# Reading an antibody interface with an oomycete dynein light chain

The target, a dynein light chain from Oomycota (possibly a single domain): DEVSAIVQDAVLSVLEGNVYDNAKANDWVNMVTNACTEDLRRLCPNFKYIVTCYVRQRKGAGLEVSSGAYWDEKSDGSCTVSWENATIAAVLYVYGLAI

The starting antibody Fv: VH: EVQLVESGGVLVKPGGSLKLSCAASGFEFKYHWMSWVRQTPEKRLEWVATITYFGRATYYTDDVKGRFTVSRDNARNNLFLQMSHLRSEDTGIYYCSRLSRLVGIQFWGRGTTLTVSS VL: DIQMTQSPTSLSVSVGETVTITCRISENIDNKLAWYQQKEGKSPQLLVYAANYLKDGVPSRFSGSGSGTQYSLKINSLQSEDFGNYYCQHYYNESWTFGGGTKVEIK

The site was a largely helical, acidic surface. One stretch placed E2 and D9 among A5, I6 and L12, then ran past S13 into a loop at E16. Another contributed M31, A35, D39 and R42. Antibody residues are marked VH or VL and numbered sequentially along each chain; unmarked residues belong to the target.

All structures and effects on binding came from computational prediction, and none was measured. Each mutant was built on and compared with the best design so far, called the reference.

## 1. VH position 54

The first mutant changed F to Y at position 54 of VH, where the CDR-H2 ring lay against D1, E2 and A5. The modelled interaction got weaker. No reliable pose emerged, but the added hydroxyl may have been hard to accommodate beside the acidic end of the helix.

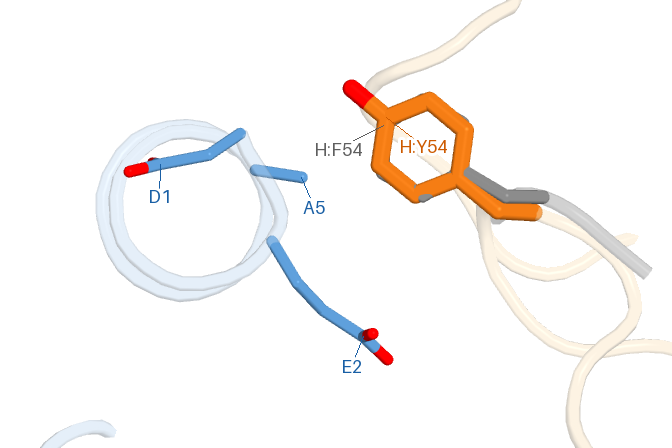
VH F to Y at position 54, with the old side chain gray, the new one orange, and target D1, E2 and A5 blue. The close-ups each come from a single predicted structure, whose polar contacts are dashed; the description keeps to bonds found in a majority of the models.

## 2. VH position 101

Next came R to N at position 101 of VH. This CDR-H3 arginine formed a salt bridge with D39 while lying near the like charge of R42. The change was predicted to be strongly deleterious. The complex could not be placed confidently, but a short, neutral amide would forfeit the bridge, which probably outweighed any relief from repulsion.

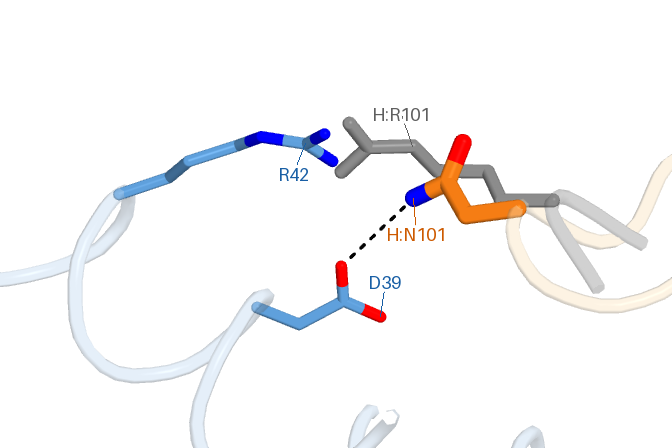
VH R to N at position 101, with target D39 and R42.

## 3. VH positions 31 and 54, VL position 53

This mutant combined Y to R at position 31 and F to Y at position 54 of VH with Y to Q at position 53 of VL. The original rings covered A5 and Q8, the start of that helix, and M31, respectively. Together the changes were predicted to destabilize the complex severely. Lost packing was a plausible cause, though the geometry was uncertain.

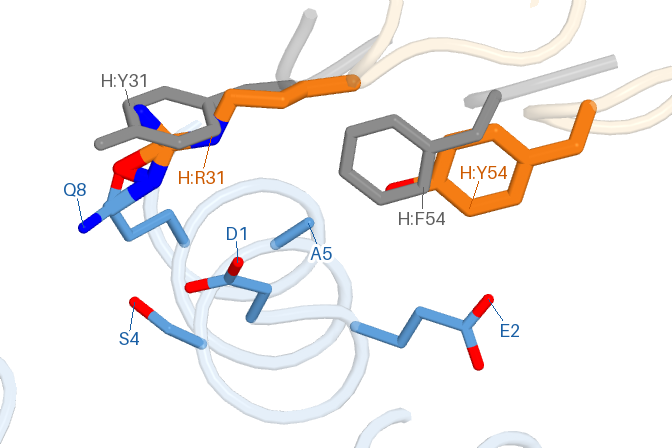
VH Y to R at position 31 and F to Y at position 54, with target D1, E2, A5 and Q8.

## 4. VH position 53

Changing Y to E at position 53 of VH replaced a ring that rested on A5, I6 and D9 and hydrogen-bonded to D9. The modelled interaction became much weaker, with no dependable pose. Glutamate presumably sacrificed that packing while bringing negative charge toward D9.

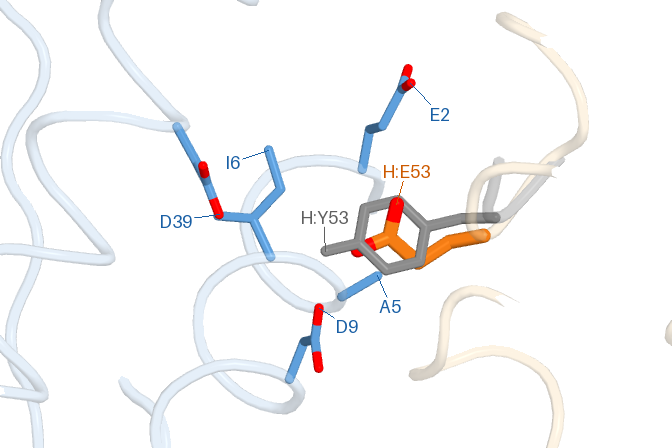
VH Y to E at position 53, with target A5, I6 and D9 among the residues shown.

## 5. VH position 31

In CDR-H1, Y to H at position 31 of VH altered the ring lying on A5 and Q8. This was predicted to be highly deleterious. Its new contacts were unresolved, but the smaller, more polar histidine may have covered the helix less well.

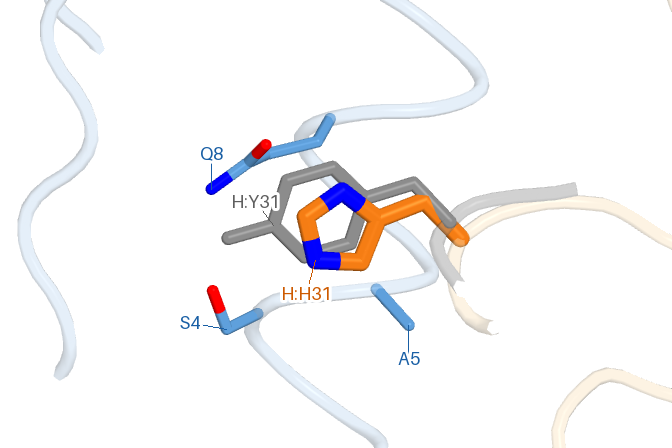
VH Y to H at position 31, with target S4, A5 and Q8.

## 6. VH position 28

The change of E to D at position 28 of VH shortened a CDR-H1 side chain that had no persistent target contact. A large destabilization was predicted, and the pose became uncertain. The contacts did not explain this result.

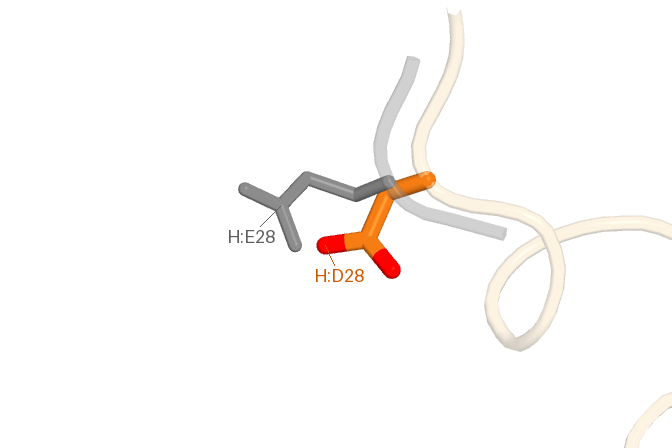
VH E to D at position 28, with no target residue near enough to show.

## 7. VL position 32

In CDR-L1, K to Y at position 32 of VL replaced a lysine that only grazed E38. The modelled interaction weakened sharply. Without a trustworthy pose, added bulk and the loss of positive charge near an acidic patch both remained possible causes.

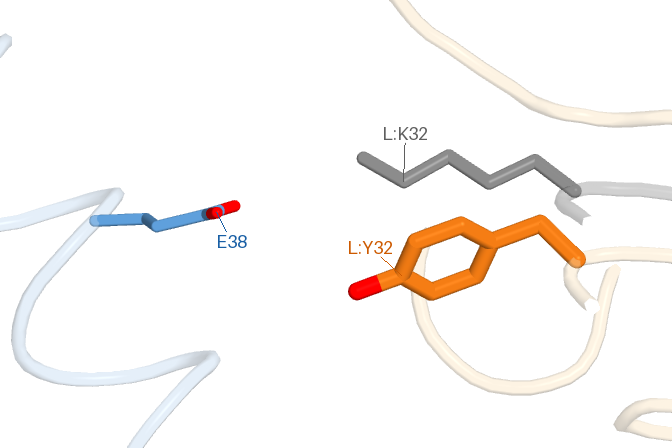
VL K to Y at position 32, with target E38.

## 8. VH positions 56 and 98, VL position 49

Here R to Q at position 56 and R to N at position 98 of VH accompanied Y to I at position 49 of VL. The arginines paired with E2 and E16, respectively, and the framework tyrosine brushed V14 and M31. The set was predicted to be very deleterious and gave no convincing pose. Lost charge pairing may have contributed, but no single change could be blamed.

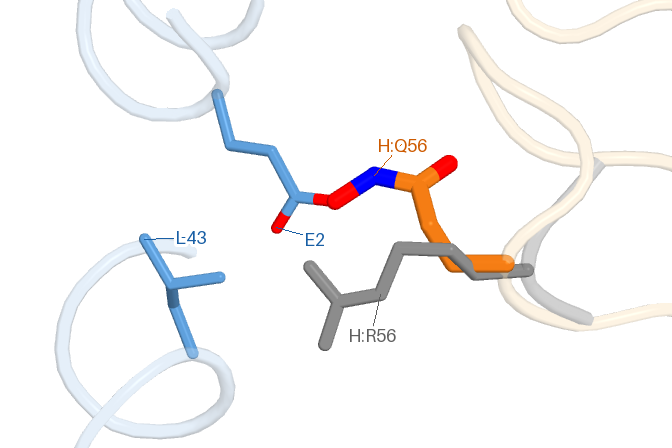
VH R to Q at position 56, with target E2 and L43.

## 9. VL position 53

This mutant carried Y to K at position 53 of VL, where the CDR-L2 tyrosine leaned on M31. The predicted complex was greatly destabilized. Lysine could not be located reliably, and perhaps gave up the M31 packing without gaining a compensating contact.

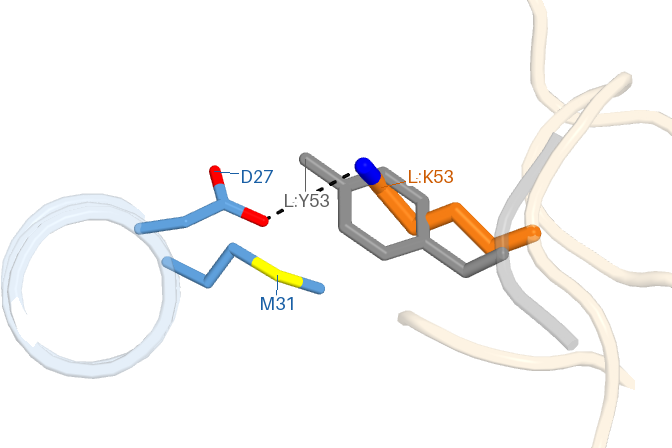
VL Y to K at position 53, with target D27 and M31.

## 10. VH position 106

In CDR-H3, Q to R at position 106 of VH replaced a glutamine in marginal contact with L12 and S13. The modelled interaction got stronger, and this mutant became the reference. Arginine hydrogen-bonded to the backbone of S13 and E16, although VH L102 lost its packing against A10. The longer side chain probably brought its donors within reach of carbonyls exposed where the helix ended.

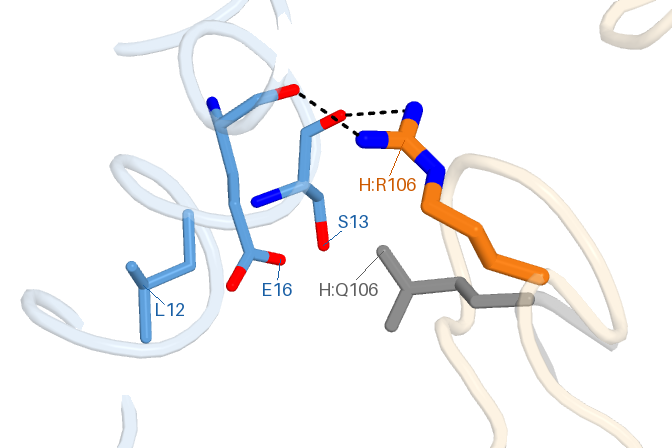
VH Q to R at position 106, with target L12, S13 and E16.

## 11. VH positions 30, 100 and 101

VH received K to N at position 30, S to T at position 100 and R to K at position 101. The old residues, in order, skimmed A5, hydrogen-bonded to S13 and paired with D39. The combination was predicted to be strongly deleterious. No clear pose survived, so a need for precise geometry at S13 or D39 was only a possibility.

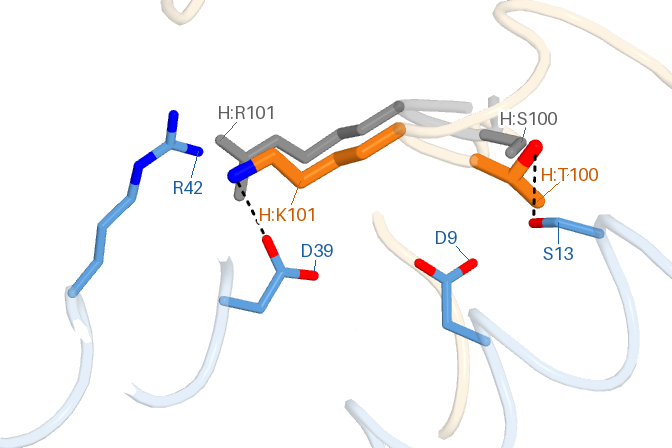
VH R to K at position 101 and S to T at position 100, with target D9, S13, D39 and R42.

## 12. VH position 32

Changing H to Y at position 32 of VH enlarged a ring that sat against L12. The modelled interaction was far weaker. The arrangement was uncertain, but tyrosine may have been too long for this space.

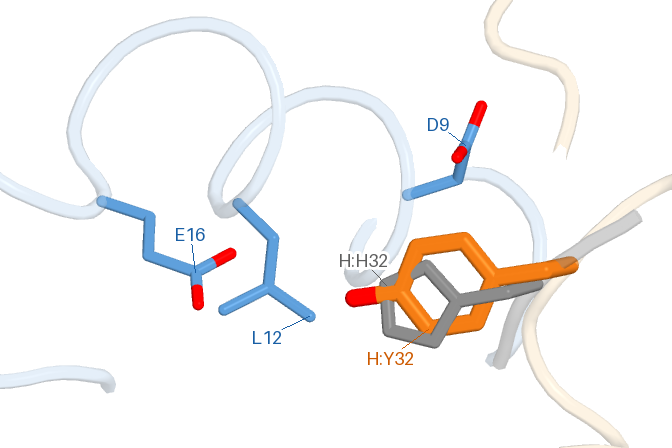
VH H to Y at position 32, with target D9, L12 and E16.

## 13. VH positions 54, 101 and 107

This mutant joined F to I at position 54, R to K at position 101 and F to L at position 107, all in VH. The original residues respectively covered D1, E2 and A5, bridged to D39, and lightly touched E16. Severe destabilization was predicted, without a reliable pose. The result again cast suspicion on lysine at VH position 101, though it was never tested alone.

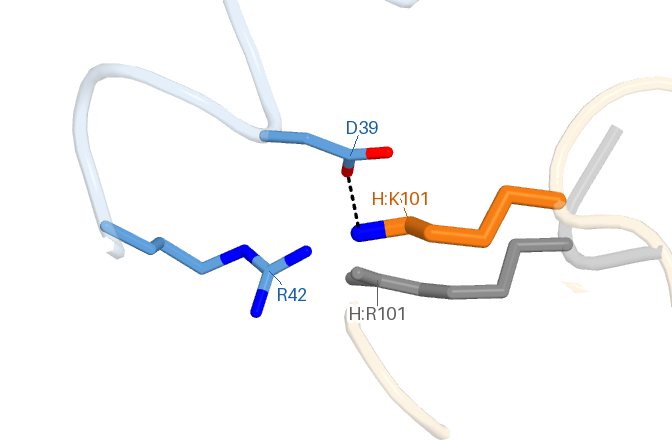
VH R to K at position 101, with target D39 and R42.

## 14. VL positions 52, 53 and 56

VL received N to D at position 52, Y to R at position 53 and D to Y at position 56. In the reference, the asparagine had no lasting contact, the tyrosine lay on M31 and the aspartate met G17. The set was predicted to be beneficial, and all three changes entered the reference.

VL R53 kept the M31 packing and added a salt bridge to D27, VL Y56 settled against N18 and V19, and VL D52 remained unengaged. VH R106 also gained a salt bridge with E16. Better charge pairing and loop coverage probably helped, though their shares could not be separated.

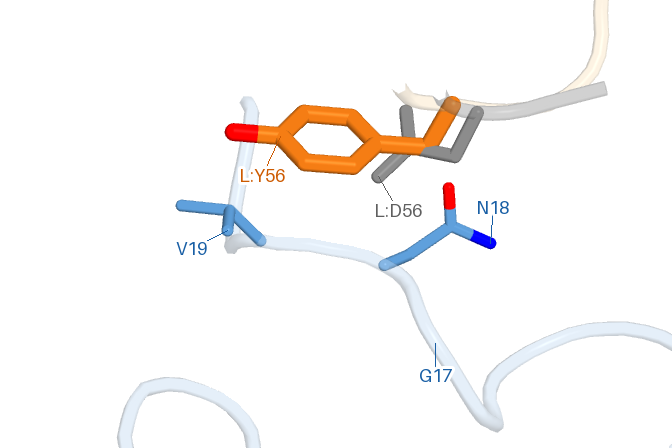
VL D to Y at position 56, with target G17, N18 and V19.

## 15. VH position 56

The change of R to N at position 56 of VH replaced the salt-bridge partner of E2. It was predicted to be roughly neutral, and the reference was kept. Asparagine hardly reached E2, suggesting that this bridge contributed little.

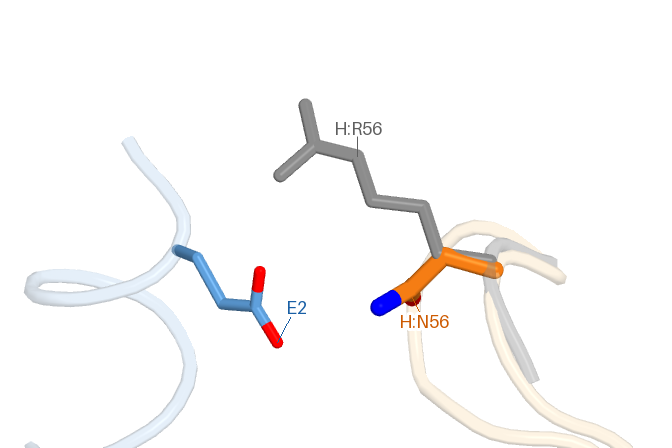
VH R to N at position 56, with target E2.

## 16. VH positions 102 and 106, VL position 53

Here L to F at position 102 and R to P at position 106 of VH came with R to F at position 53 of VL. The leucine contacted S13 and A35, VH R106 held the backbone of L12, S13 and E16 and the E16 carboxylate, and VL R53 engaged D27 and M31.

The modelled interaction got much weaker. VH F102 retained only A35, VL F53 retained only M31, and proline made no stable contact. Losing the arginines' polar interactions was a likely cause, although proline could also have distorted CDR-H3.

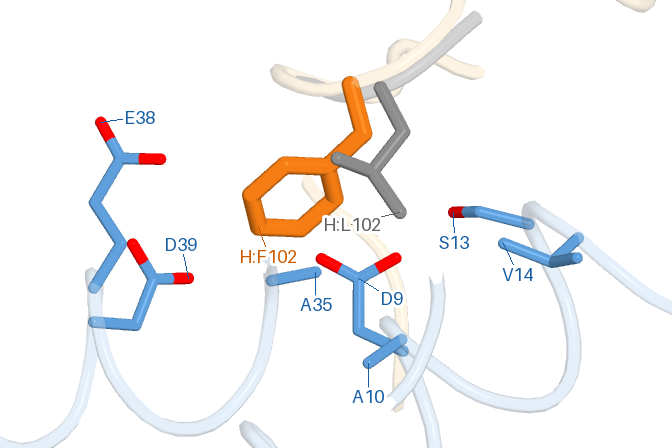
VH L to F at position 102, with target residues including A10, S13 and A35.

## 17. VH position 57, VL positions 53 and 56

This mutant paired A to D at position 57 of VH, which had no steady partner, with two VL reversions: R to Y at position 53 and Y to D at position 56. The arginine had engaged D27 and M31, and the tyrosine N18 and V19.

The changes were predicted to destabilize the complex. VL Y53 kept M31 without the D27 bridge, VL D56 shifted to G17 and N18, and VH D57 found no partner. This supported the value of VL R53 and VL Y56 as a pair, although the added VH charge could also have mattered.

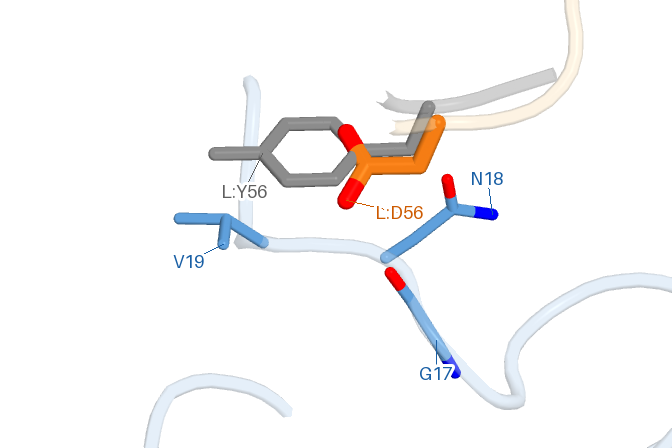
VL Y to D at position 56, with target G17, N18 and V19.

## The final design and what the target favored

The best design was mutant 14: VH: EVQLVESGGVLVKPGGSLKLSCAASGFEFKYHWMSWVRQTPEKRLEWVATITYFGRATYYTDDVKGRFTVSRDNARNNLFLQMSHLRSEDTGIYYCSRLSRLVGIRFWGRGTTLTVSS VL: DIQMTQSPTSLSVSVGETVTITCRISENIDNKLAWYQQKEGKSPQLLVYAADRLKYGVPSRFSGSGSGTQYSLKINSLQSEDFGNYYCQHYYNESWTFGGGTKVEIK

It carried VH R106 with VL D52, R53 and Y56. Its modelled interaction was much stronger than that of the starting design, and confidence in the interface was moderate.

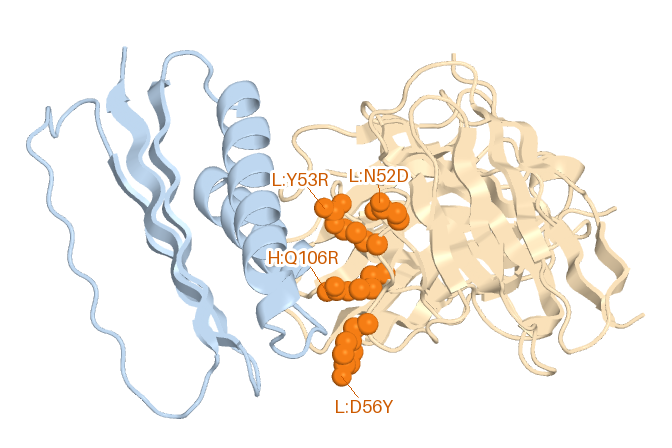
The final complex, with the target pale blue, the antibody pale orange and the changed side chains as orange spheres.

The predictions favored rings along the first helix, namely VH Y31, H32, Y53 and F54, and compact side chains around S13, namely VH S100, L102 and V103. They favored arginines facing acidic residues: VH R98 and R106 at E16, VH R101 at D39, and VL R53 at D27, where it also lay on M31. VL Y56 covered the loop, and VL E94 paired with R42. Only VH R106, which also bonded to the target's backbone, was isolated as a gain, while the bridge to E2 appeared dispensable.

The predictions argued against an acid facing D9, a neutral amide facing D39, and lysine at VL position 53. They also disfavored even modest ring swaps at VH positions 31, 32 and 54, along with the changes tried at VH E28 and VL K32, so sparse contact did not make a position safe to alter.